# Editing a minibinder against a fungal ABM domain

The target is an ABM domain-containing protein from the leotiomyceta fungi, possibly represented here by a single domain. Its site spans helices, strands and loops, mixing hydrophobic and charged side chains.

Target sequence: MKMMLPFPKIPTFVHYELVPSGSGVAQKMSEEVAIVAIIQPAPGKLDRVRELFKAGLEYMQANEPETLEFSIYEEHGEAGVKLFMVERYASQAAMHKHESSDNYKAFFKTMMDEEILAGPPTISKGKYWLALRR

Starting binder, a helical protein of 75 residues: DKEELEKKARRLYWAAEFVVDRYFENGGGDYTDLLREALERAENMLRRLEKEGASEKIIKIFEDLVSYLRRLLSQ

Predicted starting complex, target first:
Amino acid sequence: MKMMLPFPKIPTFVHYELVPSGSGVAQKMSEEVAIVAIIQPAPGKLDRVRELFKAGLEYMQANEPETLEFSIYEEHGEAGVKLFMVERYASQAAMHKHESSDNYKAFFKTMMDEEILAGPPTISKGKYWLALRR
Amino acid sequence: DKEELEKKARRLYWAAEFVVDRYFENGGGDYTDLLREALERAENMLRRLEKEGASEKIIKIFEDLVSYLRRLLSQ
Repeated sequence: MKMMLPFPKIPTFVHYELVPSGSGVAQKMSEEVAIVAIIQPAPGKLDRVRELFKAGLEYMQANEPETLEFSIYEEHGEAGVKLFMVERYASQAAMHKHESSDNYKAFFKTMMDEEILAGPPTISKGKYWLALRR
Repeated sequence: DKEELEKKARRLYWAAEFVVDRYFENGGGDYTDLLREALERAENMLRRLEKEGASEKIIKIFEDLVSYLRRLLSQ
């Protein structure tokens, strides 16, 4: 039986705005979009994937002021390494701008050309319900 | 060899499916060029799978993928 890629649809969210008056957080959290994405580099491809994401962060730093957070952490387990992208965009439009960029599309071309994935990627998109910010 | 080729084919299949999913999720983005890249690679892989005598199952999967991508691009 063929394993199908589990690409869940973006769930519908109920917006809550919980930023207290006078907290020092100036933006409306109800407009921000959050993404958690997970990829698994193929055997021997971890350093190549790290290189690609480092270049992507430099691109986002230079070109995407509305990409508010793009944090990448690694989980090292017995089955290999997973990379987790924790992403925050100022709005849905900001997220779409990121996903429409030449940088984003070039990553997928590289994914096909260099066979860098060991398994299906996971994307979970949502909006913040609650946040603690300092 | 054939086993290694089939591993590469599965990786390409996952990448192509992900490109298609992003195409539908990004209604404002122009993914046509990326879909064409995926189609070209799927066609090349199908030819390699046939040449190397890969399993009928994976060949059928790639025939279906190529057919699907062609239909999507003809819209």

All structures and binding changes here come from computational prediction, not measurement. Each design edits the binder and is compared with the reference, the best design so far.

## Design 1

Problem: Classify the predicted effect of p.Lys8Phe on binding as increased, decreased or unchanged.

Solution: Essentially unchanged. Lys8, on the binder's first helix, forms a salt bridge with target Glu115. Phenylalanine touches that glutamate but cannot pair with its charge, and binder Asn26 loses its hydrogen bond to target Glu99. The salt bridge appears dispensable. The starting binder remains the reference.

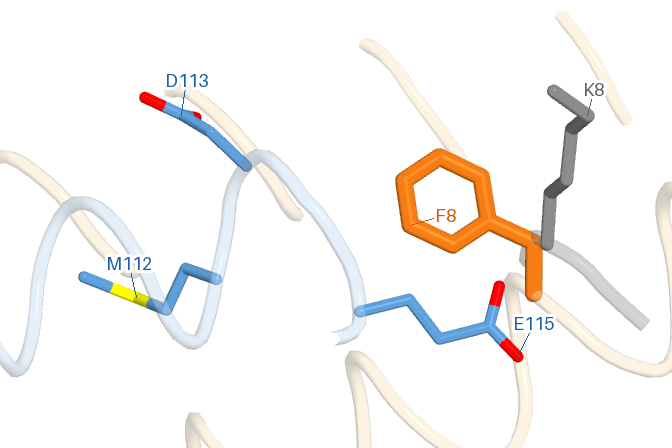
The p.Lys8Phe edit, old side chain gray and new orange, with target Met112, Asp113 and Glu115 in blue. In every panel, a dashed line is a polar contact in that particular model; the discussion ignores those that don't recur across predictions.

## Design 2

Problem: Is the p.Asp33Glu variant expected to hold the target more tightly?

Solution: Seemingly yes, and it becomes the reference. The edit lengthens an acidic side chain on the binder's second helix, but neither version touches the target consistently. Elsewhere, binder Tyr31 meets target Phe108, binder Arg22 no longer sits near the like charge of target Lys125, and binder Leu34 leaves target Lys109. These indirect changes do not clearly explain the gain.

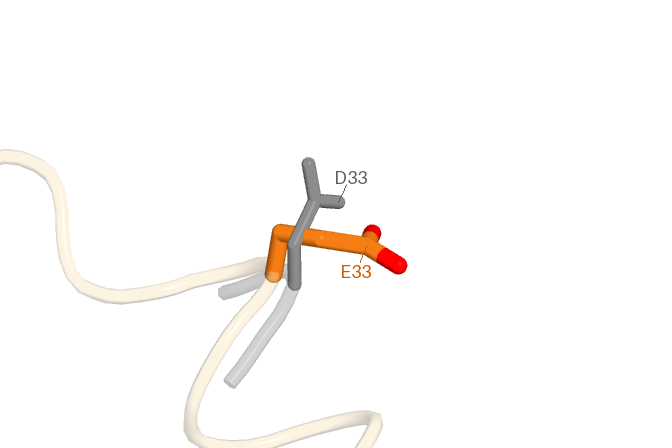
The p.Asp33Glu edit, with no target residue near enough to draw.

## Design 3

Problem: We would like to know whether p.Trp14Tyr should be considered a downgrade from the reference.

Solution: No, a large predicted upgrade, and it is carried forward. Trp14, on the binder's first helix, lies against the target loop at Ala118, Gly119 and Pro120. Tyrosine keeps those contacts and adds target Leu117. Binder Lys8 and Arg11 gain salt bridges to target Glu115, although binder Tyr31 leaves target Phe108. The smaller ring may let the helix settle better against the loop.

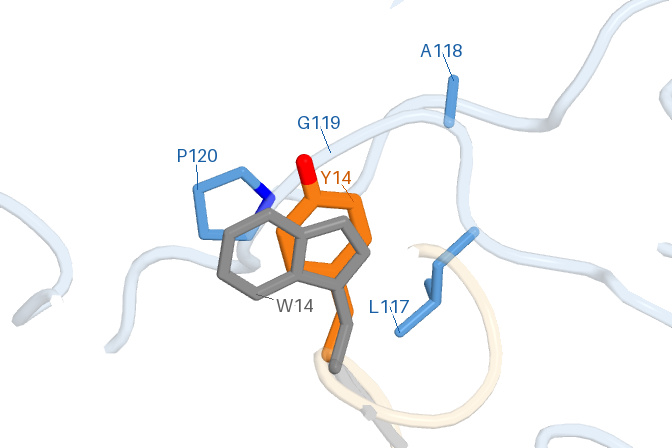
The p.Trp14Tyr edit beside target Leu117, Ala118, Gly119 and Pro120.

## Design 4

Problem: Might you tell me whether p.Arg22His makes this a weaker binder?

Solution: Yes, a far weaker one in the prediction, so the reference stays. Arg22, on the binder's first helix, pairs with target Glu99 while resting against target Phe108 and Ile123. Histidine keeps both hydrophobic contacts and hydrogen-bonds to target Tyr104, but loses the salt bridge. Being shorter and mostly neutral, it probably cannot replace arginine's charge.

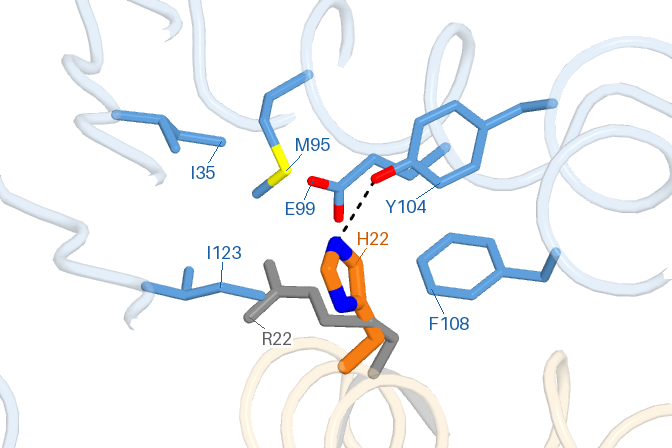
The p.Arg22His edit among target Glu99, Tyr104, Phe108 and Ile123.

## Design 5

Problem: Classify the joint effect of p.Arg11Tyr and p.Tyr68His on modelled binding.

Solution: Greatly decreased, and neither is kept. On the binder's first helix, Tyr11 retains contact with target Ala42 and Glu115 and adds Leu117 and Ala118, but gives up arginine's salt bridge to Glu115. On the third helix, binder Tyr68 touches target Met3 and Met4, whereas histidine reaches only Met3. Either loss could matter, and the pair does not separate them.

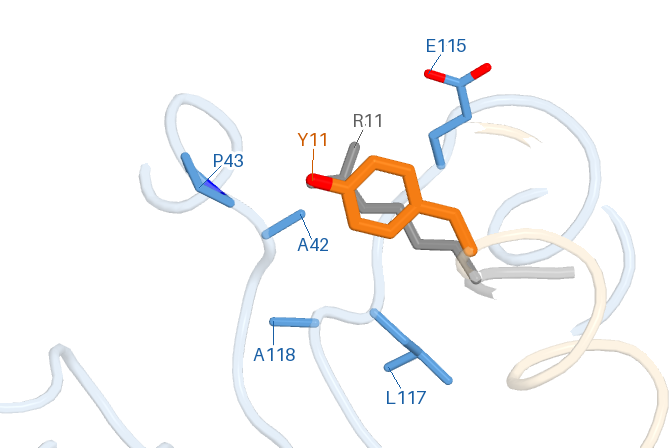
The p.Arg11Tyr edit near target Ala42, Glu115, Leu117 and Ala118.

## Design 6

Problem: Does the p.Arg22Val variant hold the target more tightly?

Solution: Seemingly not; its predicted grip loosens, and the reference stands. Valine touches target Tyr104 and Phe108 but loses Ile123 and the salt bridge to Glu99. The binder shifts, making new contacts that include its Val19 with target Met112. Both replacements of binder Arg22 remove the charge pair and fare worse, suggesting that hydrophobic contact alone is insufficient here.

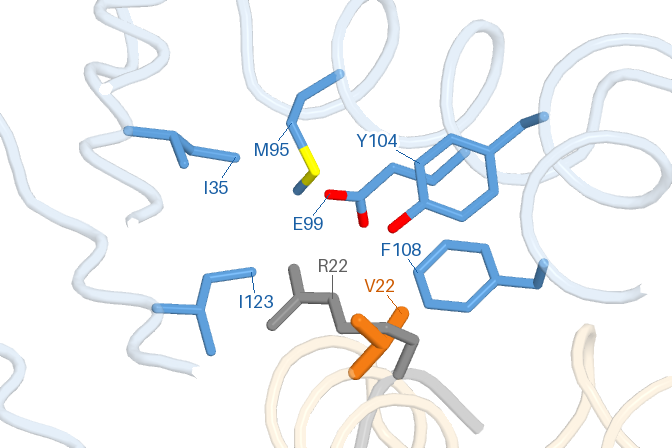
The p.Arg22Val edit among target Glu99, Tyr104, Phe108 and Ile123.

## Design 7

Problem: Should p.Asn26Leu be considered a downgrade from the reference?

Solution: Yes, a predicted downgrade, and it is set aside. Asn26, late in the binder's first helix, touches target His96 and hydrogen-bonds to Glu99. Leucine is similar in size but merely leans against Glu99. Binder Arg22 also comes near the like charge of target Lys125. This polar patch seems to suit an amide better than a hydrocarbon.

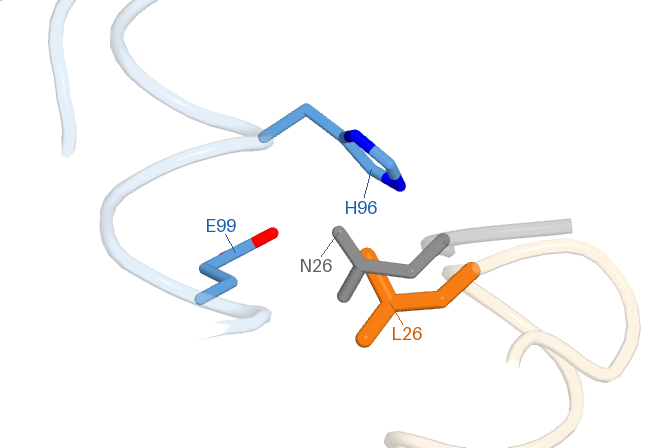
The p.Asn26Leu edit beside target His96 and Glu99.

## Design 8

Problem: I wonder whether p.Lys8Met together with p.Arg41Glu makes a weaker binder.

Solution: Yes, a far weaker one by computation, and both are dropped. In the reference, binder Lys8 pairs with target Glu115, while Arg41, on the binder's second helix, pairs with target Asp113 and touches Met112. The variant cannot be placed reliably on the target, so its contacts are unknown. Removing positive partners for both acids is a plausible cause, but this design isolates neither edit.

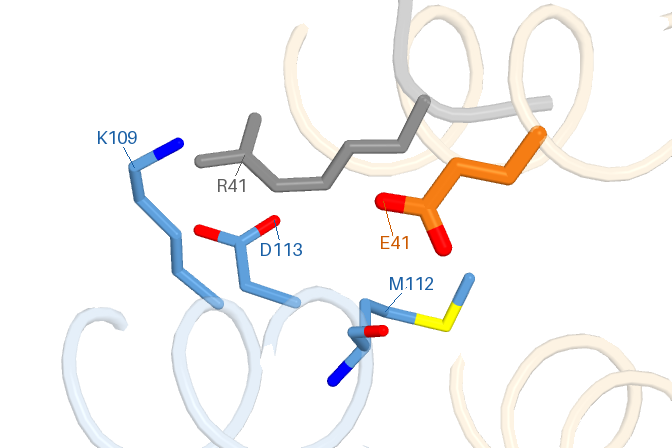
The p.Arg41Glu edit with target Lys109, Met112 and Asp113.

## Design 9

Problem: Does p.Phe24Tyr leave predicted binding increased, decreased or unchanged?

Solution: About unchanged, so the reference stays. Phe24, on the binder's first helix, has no lasting target contact. With the added hydroxyl, the side chain reaches target Leu5, while binder Glu25 stops resting against target Lys125. These changes may offset each other or simply matter little.

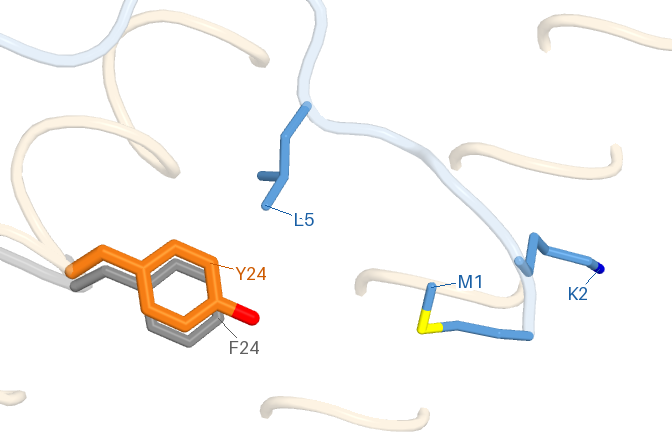
The p.Phe24Tyr edit near target Met1, Lys2 and Leu5.

## Design 10

Problem: Does the p.Leu12Val variant grip the target more tightly?

Solution: Seemingly not; its modelled grip loosens greatly, and leucine stays. Leu12, on the binder's first helix, rests against target Met112, a contact the shorter valine loses. The binder repositions, gaining contacts with target loops but losing others, including the backbone hydrogen bond between binder Asp30 and target Lys105. Leucine's reach probably matters, and valine's branching also suits helices less well.

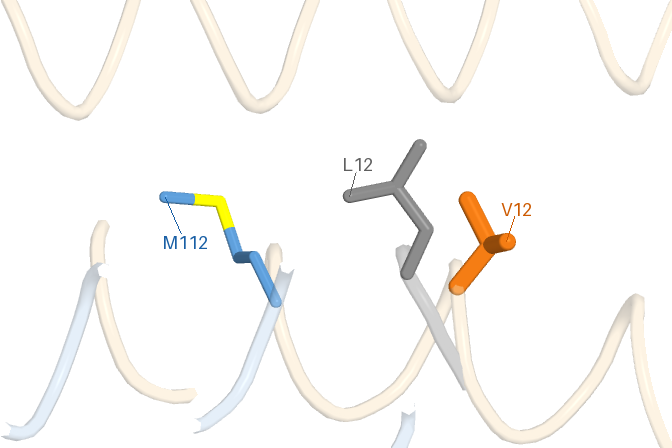
The p.Leu12Val edit beside target Met112.

## Design 11

Problem: We would like to know whether combining p.Lys8Ser and p.Lys57Asp is a downgrade.

Solution: No, a predicted upgrade, and both enter the reference. Binder Ser8 replaces the salt bridge to target Glu115 with a hydrogen bond, again suggesting that this position needs no charge. Position 57, on the binder's third helix, reverses charge without steadily touching the target in either form. Only serine alters a direct contact, but neither edit can be credited alone.

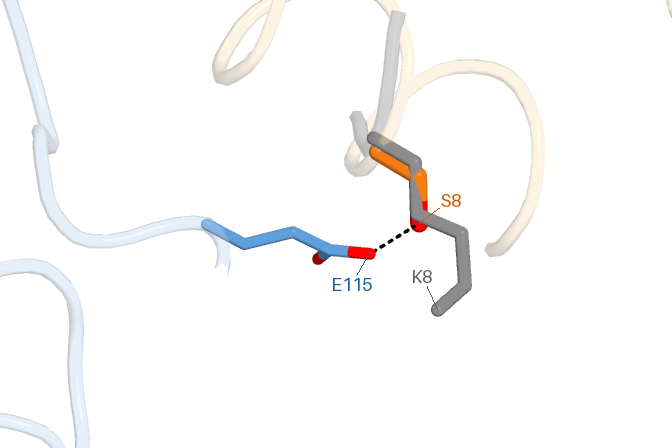
The p.Lys8Ser edit beside target Glu115.

## Design 12

Problem: Could you tell me whether p.Glu37Lys weakens the binder?

Solution: Yes, it is predicted to be much weaker, and glutamate is retained. Glu37, on the binder's second helix, lies against target Lys109. Lysine adds contact with target Met112 but puts a positive charge beside Lys109, which binder Arg41 already approaches. Arg41 loses its own contact with Met112, and binder Tyr14 leaves target Leu117. Repulsion is a likely cause.

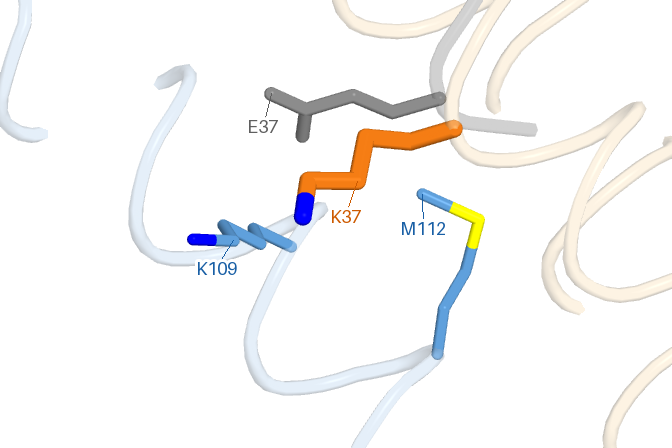
The p.Glu37Lys edit beside target Lys109 and Met112.

## Design 13

Problem: Classify the combined effect of p.Ala38Gln and p.Asp64Tyr on computed binding.

Solution: Sharply decreased, and the reference stands. Ala38, on the binder's second helix, sits against target Met112, while Asp64, on its third, has no regular target partner. The variant yields no trustworthy bound arrangement. Glutamine may crowd a space that fits alanine, but the tyrosine could also be responsible.

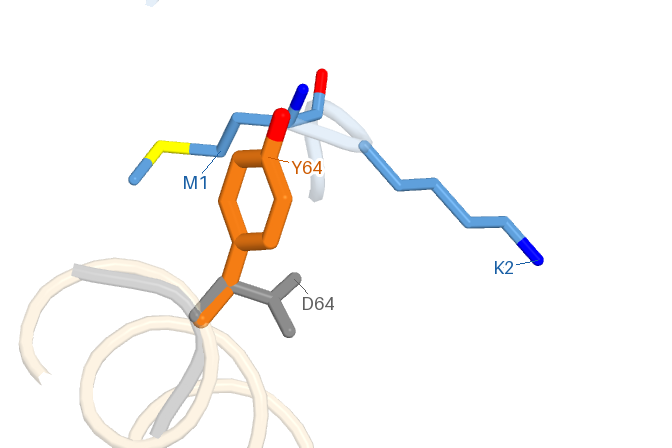
The p.Asp64Tyr edit, overlaid on the reference pose, near target Met1 and Lys2.

## Design 14

Problem: Does the p.Val19Ala variant hold on more tightly?

Solution: Seemingly not; its predicted hold is far looser, so valine stays. Val19, on the binder's first helix, touches target Phe108. Alanine still touches that ring, but the binder moves. The smaller side chain may keep this contact only at the expense of the overall fit.

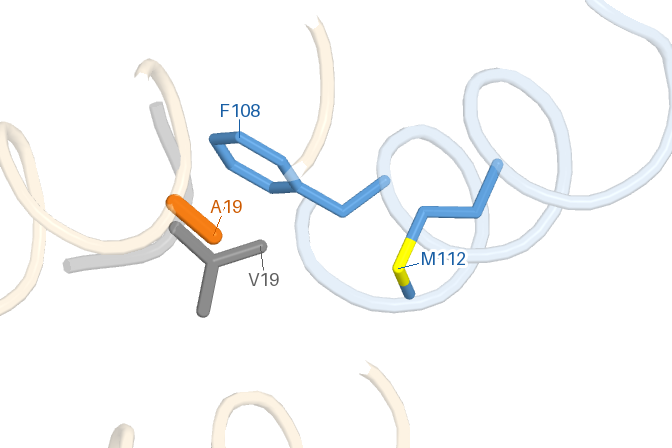
The p.Val19Ala edit near target Phe108 and Met112.

## Design 15

Problem: Should p.Gly28Leu with p.Tyr31Met count as a downgrade?

Solution: Yes, a predicted downgrade, and neither is kept. Tyr31, on the binder's second helix, hydrogen-bonds to the backbone of target Glu99 and touches Lys105. Methionine does neither. Binder loop position 28 has no steady target contact either way, but nearby binder Asp30 loses its backbone hydrogen bond and salt bridge to target Lys105, which pairs with binder Glu33 instead. Losing tyrosine's contacts or glycine's flexibility could each contribute.

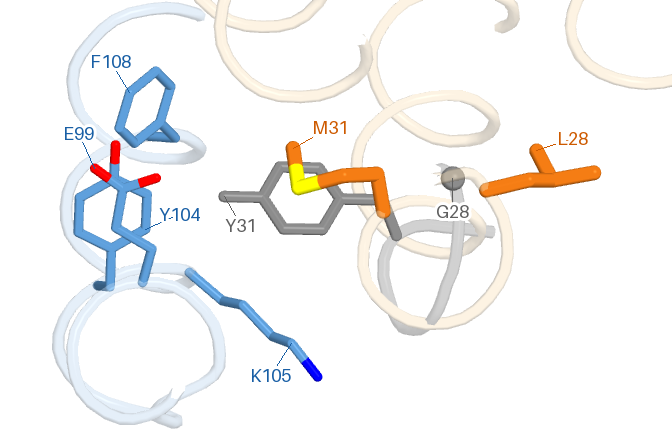
The p.Tyr31Met and p.Gly28Leu edits with target Glu99, Tyr104, Lys105 and Phe108.

## Design 16

Problem: I wonder whether p.Arg41Glu alone makes a weaker binder.

Solution: Yes, a far weaker one in the model, so arginine stays. Glutamate still touches target Met112, but the salt bridge to target Asp113 becomes a meeting of negative charges, which probably drives the loss. New contacts from binder Leu34 to target Lys109 and Met112 do not compensate. This edit could therefore explain much of design 8, although that design has a different reference.

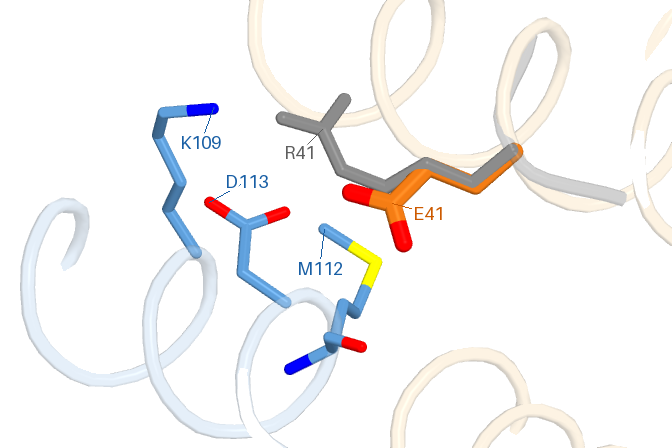
The p.Arg41Glu edit beside target Lys109, Met112 and Asp113.

## What the target wants

The best design is design 11, carrying p.Lys8Ser, p.Trp14Tyr, p.Asp33Glu and p.Lys57Asp. It is predicted to bind far better than the start, with a confidently modelled interface.

Final sequence: DKEELEKSARRLYYAAEFVVDRYFENGGGDYTELLREALERAENMLRRLEKEGASEDIIKIFEDLVSYLRRLLSQ

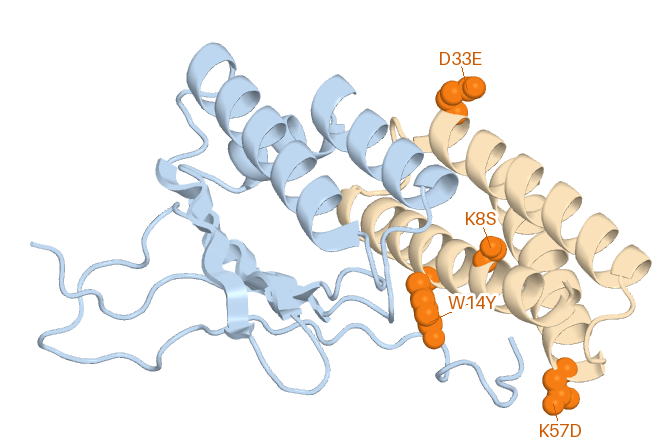
The final complex, target pale blue and binder pale orange, with side chains that differ from the start as orange spheres.

The predictions favor a closely fitted hydrophobic centre, with binder Leu12 against target Met112 and binder Val19 against target Phe108. Binder Ala15, Phe18, Leu34 and Ala38 complete this surface, though none is tested alone. At binder position 14, tyrosine suits the target loop from Leu117 to Pro120 much better than tryptophan.

Around that centre, they favor complementary polar groups: binder Arg22 and Asn26 toward target Glu99, binder Glu37 beside target Lys109, and binder Arg41 toward target Asp113. Paired edits give weaker support for keeping binder Arg11 and Tyr31. Binder position 8 tolerates losing its charge, and glutamate at binder position 33 helps for unclear reasons.

The predictions argue against shrinking the central hydrophobic side chains, trading the polar links to target Glu99 for nonpolar contact, and placing like charges against target Lys109 or Asp113.